Q: The target is a DUF4160 domain-containing protein from Hyphomicrobiales, possibly just one domain of it: MLKTGKRDADADASVLEGYRFFFYSADGLEPAHIHVVKDGKEAKLWLNDVSVAVNLGYNARELGEIIRKTREHRGAFMEAWNGYFGN

The starting binder is a nanobody: EVQLVESGGGLVQPGGSLRLSCTASGMDITYHTVGWYRQAPGNQRELAATIDSRGNIKYADSVKGRFTISRDKNTVYLQMNSLKPEDTAVYYCHLEDELLPGLWLIYWGQGTQVTVSS

Where does it sit?

A: Its CDR3 loop lies along a target strand, at a site that also takes in nearby helices. All structures and binding outcomes here are computed, not measured. Numbering runs sequentially along each chain, not by an antibody scheme. Every change is made in the binder, on the best design so far, called the reference.

Q: Which better describes the Leu103Phe, Trp104Tyr variant: a stronger binder than the start, or a weaker one?

A: A stronger one, by prediction. In CDR3, Phe103 keeps leucine's contacts with target Phe21, Phe22, Phe23, Ile34 and Phe77 and also reaches Ala80, while binder Leu100 eases off target Ala76. Like tryptophan, Tyr104 rests against target Arg20 and forms backbone hydrogen bonds with Phe21 and Phe23. Phenylalanine may fill this aromatic patch better, though either change could be responsible. Both enter the reference.

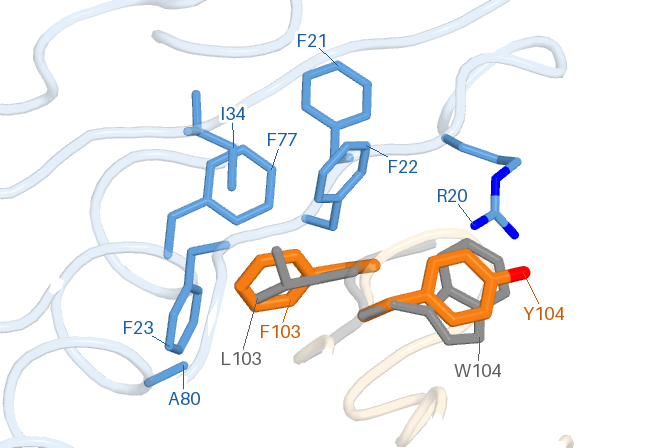
Leu103Phe and Trp104Tyr, with old side chains gray and new ones orange, beside target residues including Arg20, Phe21 and Ala80 in blue. In every panel, a dashed line is a polar contact in that particular model; the text goes by what most predictions agree on, which may be fewer bonds.

Q: Is the Glu96Asp, Phe103Leu, Tyr104Phe variant going to bind worse?

A: Yes, far worse in the prediction. Asp96, also in CDR3, keeps the salt bridge to target Arg20, and Phe104 adds contacts with target Ala9 and Phe22. Binder Leu100 returns to target Ala76, but Leu103 loses target Phe22 and Ala80. Poorer filling of the hydrophobic patch may outweigh the gains.

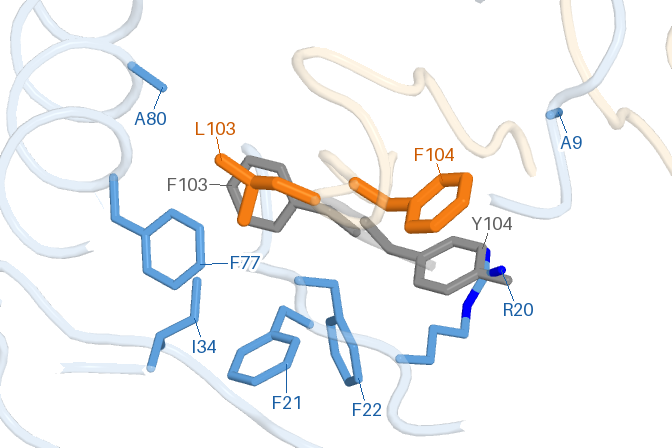
Phe103Leu and Tyr104Phe with target Ala9, Arg20, Phe22 and Ala80.

Q: I'm deciding whether to order Pro101Ile, Gly102Thr, Phe103Met. Is it better or worse than the reference?

A: Worse; predicted binding drops sharply, and the variant cannot be placed reliably. In the reference, Pro101 grazes target Leu16 and Gly102 bonds to the backbone of target Phe21. Proline and glycine may shape a turn that presents Phe103.

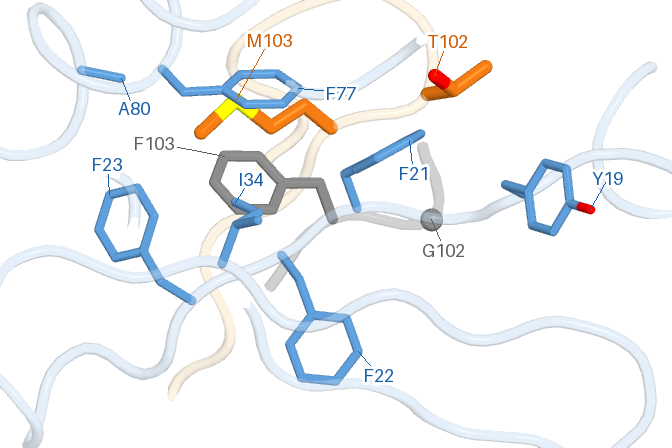
Phe103Met and Gly102Thr with target Tyr19, Phe21 and Phe77.

Q: Tighter or looser binding after Phe103Asn, Ile106Tyr and Tyr107Thr?

A: Much looser, as modelled, with no dependable bound structure. Beforehand, Ile106 touches target Phe22 and Tyr24, and Tyr107 touches target Ser25 and Tyr84. Polar asparagine seems ill suited to the oily surroundings of Phe103, but its effect isn't isolated.

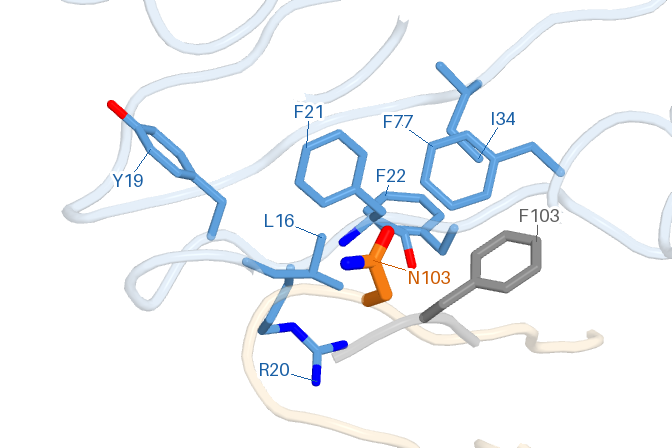
Phe103Asn, laid onto the reference pose, with target Phe21, Ile34 and Phe77.

Q: I'm worried Tyr104Gln with Ile106Leu might wreck binding. Should I be?

A: Yes, binding is predicted to worsen greatly, and the new contacts are uncertain. Both original residues pair their backbones with the target strand. Tyrosine and isoleucine favor strand geometry, so replacing them may weaken that pairing.

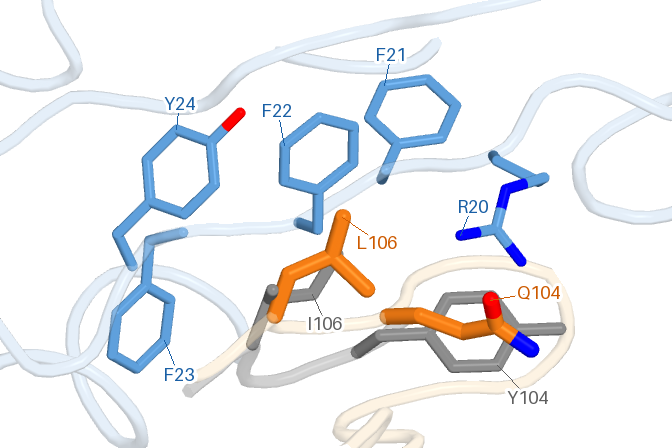
Ile106Leu and Tyr104Gln, overlaid on the reference pose, with target Arg20, Phe22 and Tyr24.

Q: Do Leu99Ile, Phe103His and Leu105Phe make a stronger binder or a weaker one?

A: A far weaker one is predicted, with no trustworthy placement. The original residues all meet target Phe23, and Leu105 also meets target Tyr24, Ser25 and Tyr84. A more polar histidine between reshaped neighbors could disrupt this hydrophobic cluster.

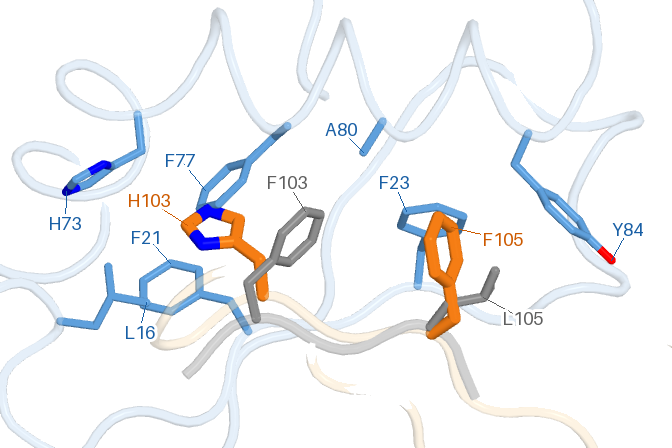
Phe103His and Leu105Phe, laid onto the reference pose, with target Phe23, Phe77 and Tyr84.

Q: Will the Glu96Asp, Ile106Phe, Tyr107Ile variant bind worse?

A: Yes, it is expected to bind much worse. The reference uses these positions to reach target Arg20, Phe22, Tyr24, Ser25 and Tyr84. Without a reliable structure for the variant, there is no telling which contacts fail.

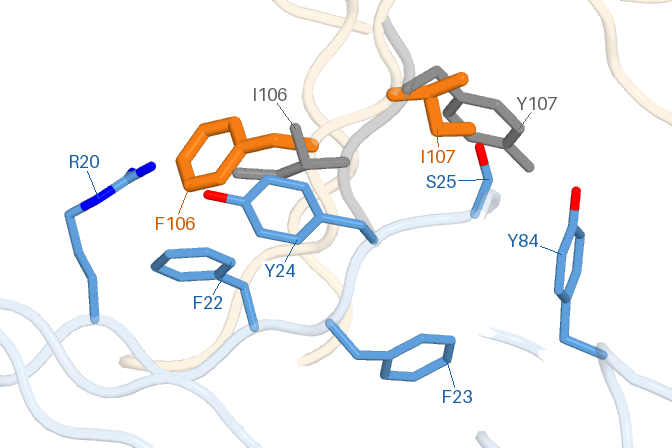
Ile106Phe and Tyr107Ile, overlaid on the reference pose, with target Phe22, Tyr24 and Tyr84.

Q: Suppose I order Phe103Ile with Tyr104Trp. Is that better or worse than the reference?

A: Worse; computed binding falls steeply, and the binder's position is unresolved. Trp104 already lies against target Arg20 in the starting design, so suspicion leans toward Ile103. Its branched side chain may fit poorly where the flat ring meets the target's phenylalanines.

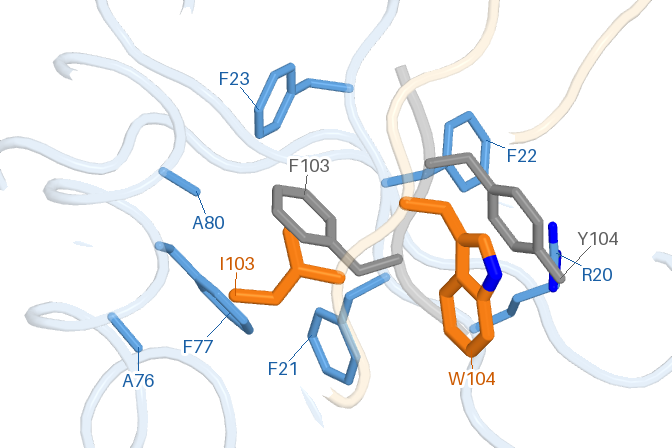
Phe103Ile and Tyr104Trp with target Arg20, Phe21, Phe23 and Phe77.

Q: Tighter or looser after just Glu96Asp and Phe103Leu?

A: Far looser, by prediction. Again the salt bridge survives, binder Leu100 regains target Ala76, and Leu103 gives up target Phe22 and Ala80. So the pair is costly even without Tyr104Phe, though the shorter acid and the missing ring cannot be separated.

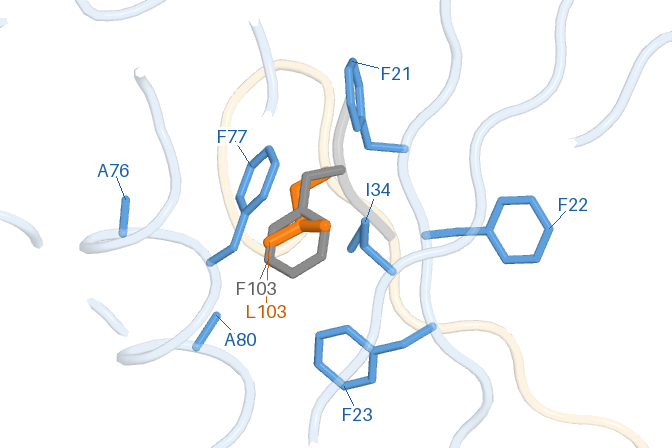
Phe103Leu with target Phe21, Phe22, Phe23 and Ala80.

Q: Should I worry about Glu96Tyr with Leu105Tyr?

A: Yes, a large loss is predicted, with no clear binding arrangement. Tyr96 lacks the charge for glutamate's salt bridge with target Arg20, and Tyr105 may crowd the space leucine occupies beside target Phe23 and Tyr84.

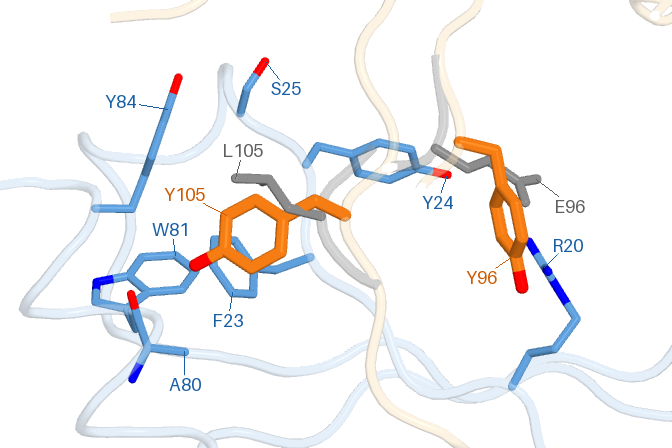
Leu105Tyr and Glu96Tyr, laid onto the reference pose, with target Arg20, Phe23 and Tyr84.

Q: Which describes Pro101Phe with Tyr104Ile: stronger or weaker?

A: Much weaker, as computed, and its contacts can't be trusted. Pro101 only brushes target Leu16, so its rigidity may matter more than that contact. Isoleucine also removes the ring lying against target Arg20.

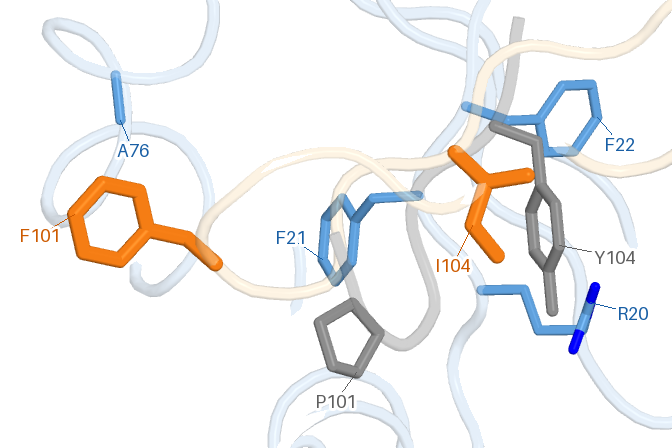
Tyr104Ile and Pro101Phe with target Arg20, Phe21, Phe22 and Ala76.

Q: Is Leu99Glu with Gly102Lys going to bind worse?

A: Yes, far worse by prediction, with no settled pose. Glutamate puts a charge where leucine touches target Phe23. Lysine adds a long side chain where glycine bonds to target Phe21, perhaps with little room to spare.

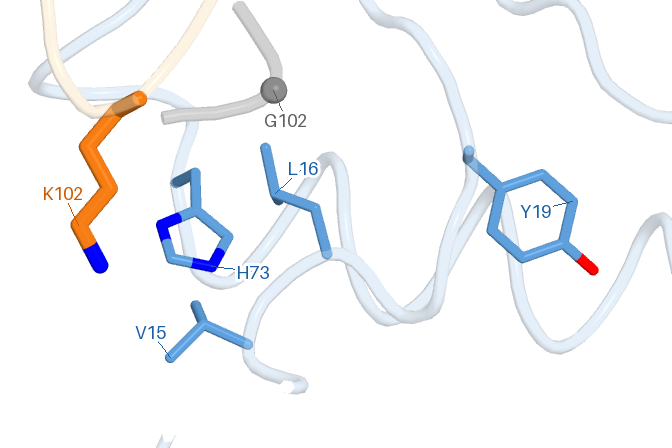
Gly102Lys, overlaid on the reference pose, with target Val15, Leu16, Tyr19 and His73.

Q: I'm considering ordering Leu99Met with Ile106Phe. Better or worse?

A: Worse; predicted binding drops a long way. Yet both positions keep their contacts, Met99 adds target Ala80, and Phe106 adds target Arg20. The contacts don't explain this loss, and touching more of the target need not mean fitting it better.

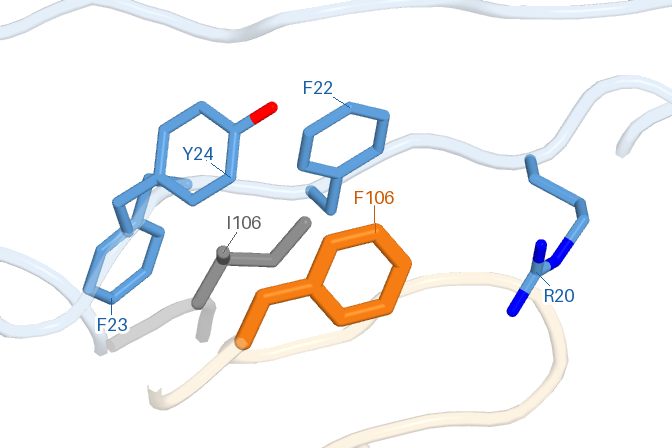
Ile106Phe with target Arg20, Phe22, Phe23 and Tyr24.

Q: Tighter or looser after Glu96Trp and Phe103Met?

A: Much looser in the model. Trp96 touches target Arg20 but cannot form the salt bridge, and Met103 loses target Phe22. The binder shifts, and its Leu100 settles against target Ala76. Losing either the charge pair or the ring at 103 could account for the drop.

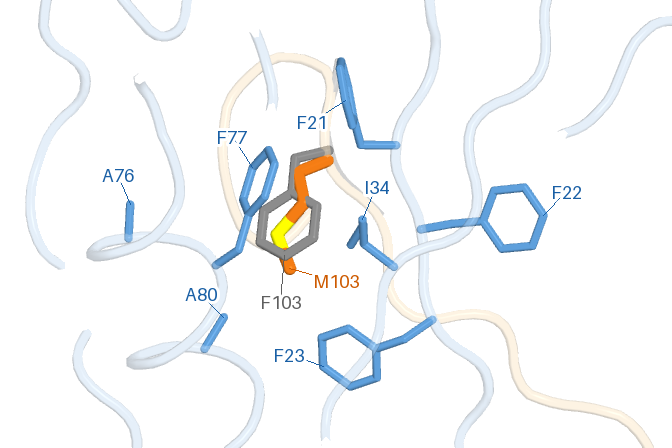
Phe103Met with target Phe21, Phe22, Phe77 and Ala80.

Q: I'm worried Leu105Arg with Tyr107Thr might wreck binding. Should I be?

A: No, the pair is predicted to enhance it. Arg105 loses target Tyr24 but still lies against Phe23, Ser25 and Tyr84, plausibly using its long hydrocarbon stem. Thr107 gives up target Tyr84 and gains a hydrogen bond to Ser25, a natural partner for a small hydroxyl side chain. Both changes join the reference and share the credit.

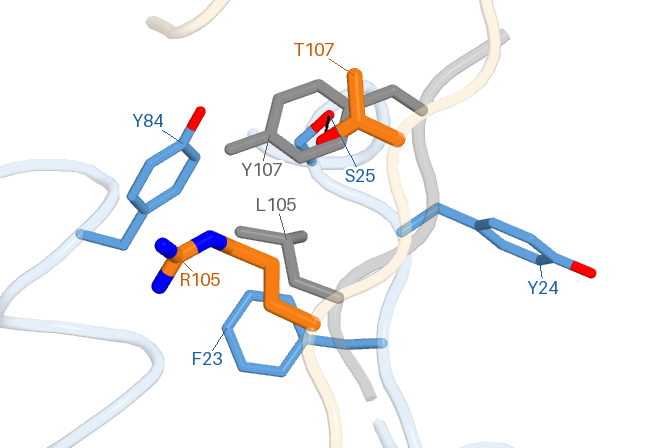
Leu105Arg and Tyr107Thr with target Phe23, Tyr24, Ser25 and Tyr84.

Q: Is the Thr33Ile, Glu98Lys, Ile106Val variant stronger or weaker than that reference?

A: Weaker, by prediction. Binder position 33, in CDR1, has no steady target contact either way. Lys98 gains one with target Asp12, and Val106 keeps isoleucine's partners, but the binder shifts. Valine may fill the space by target Phe22 and Tyr24 less well, though the contacts give no clear cause.

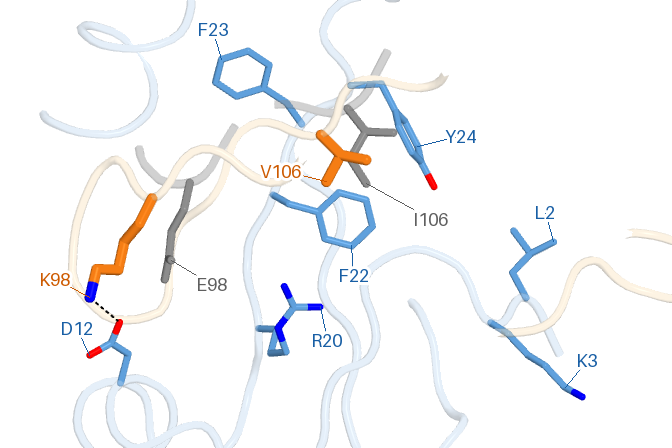
Ile106Val and Glu98Lys with target Asp12, Phe22 and Tyr24.

Q: Will Tyr104Gly with Arg105Tyr bind worse?

A: Yes, far worse is expected, and no reliable pose emerges. Glycine removes the ring beside target Arg20 and may slacken the paired strand. Tyrosine may fit less readily than flexible arginine beside target Phe23 and Tyr84.

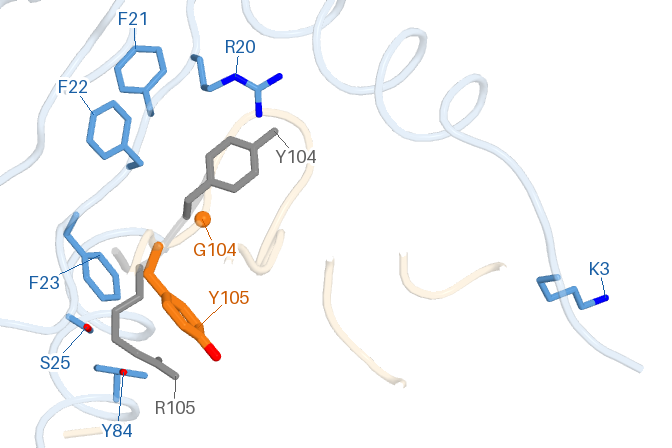
Tyr104Gly and Arg105Tyr with target Arg20, Phe23 and Tyr84.

Q: If I order Ile57Thr, Asp97Lys, Leu100Met, is it better or worse than the reference?

A: Better; predicted binding improves. Binder positions 57, in CDR2, and 97, in CDR3, make no steady target contact before or after. Leu100 skims target Ala76, whereas Met100 also brushes Val15 and His73. Methionine's reach may help, but such light contacts don't establish the cause. All three changes are kept.

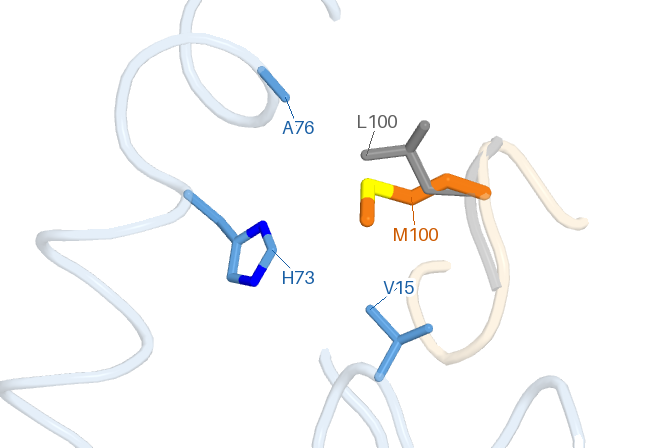
Leu100Met with target Val15, His73 and Ala76.

Q: Tighter or looser after Gly102Val and Arg105His?

A: Far looser, as predicted, with the binder's placement in doubt. Valine may resist the backbone shape that lets glycine bond to target Phe21, and histidine may not span arginine's contacts with target Phe23, Ser25 and Tyr84.

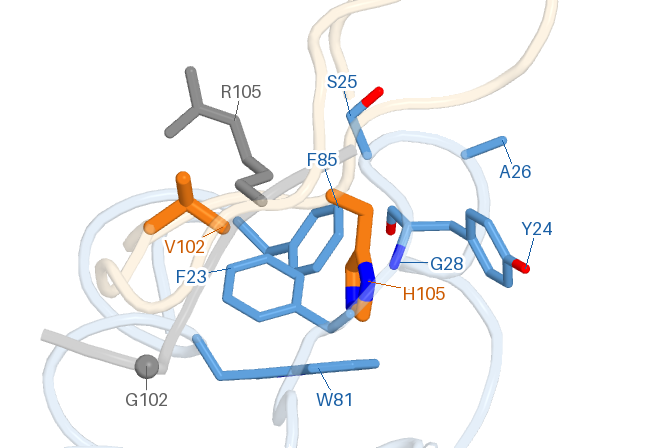
Gly102Val and Arg105His, laid onto the reference pose, with target Phe23, Tyr24 and Ser25.

Q: Which design is best overall?

A: The one carrying Ile57Thr, Asp97Lys, Leu100Met, Leu103Phe, Trp104Tyr, Leu105Arg and Tyr107Thr. It has a confidently modelled interface and is predicted to bind far better than the start: EVQLVESGGGLVQPGGSLRLSCTASGMDITYHTVGWYRQAPGNQRELAATIDSRGNTKYADSVKGRFTISRDKNTVYLQMNSLKPEDTAVYYCHLEKELMPGFYRITWGQGTQVTVSS

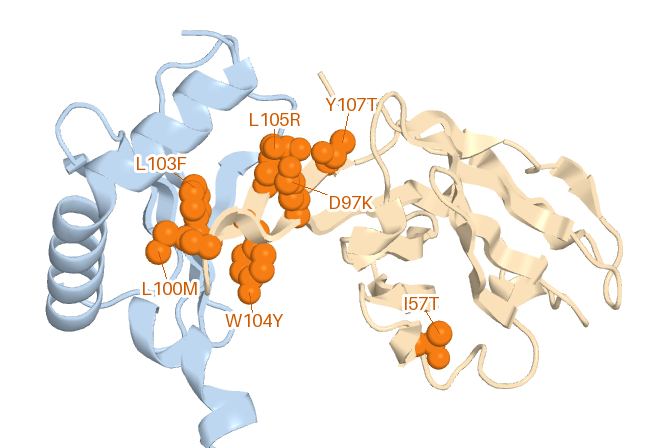
The final complex, with the target pale blue, the binder pale orange and side chains that differ from the start as orange spheres.

Q: What does this target want from a binder?

A: The predictions favor a CDR3 that pairs with the target strand, with the backbones of binder Gly102, Tyr104 and Ile106 bonding to target Phe21, Phe23 and Ser25. Along it, they favor phenylalanine at 103 for the hydrophobic patch, tyrosine at 104 beside target Arg20, and isoleucine at 106 against target Phe22 and Tyr24. Long, flexible Arg105 does well together with small, hydrogen-bonding Thr107.

Around that core, binder Glu96 supplies a negative charge for target Arg20. Binder Leu99, Pro101 and framework Trp108 rest against target Phe23, Asp12 and Tyr24 respectively, and the backbone of binder Val2 bonds to target Tyr84.

The predictions argue against replacing Pro101 or Gly102, swapping Phe103 for an aliphatic or polar residue, shortening or neutralizing Glu96, putting a ring at 105, or reshaping Ile106. Every variant combines changes, so each of these preferences is an inference.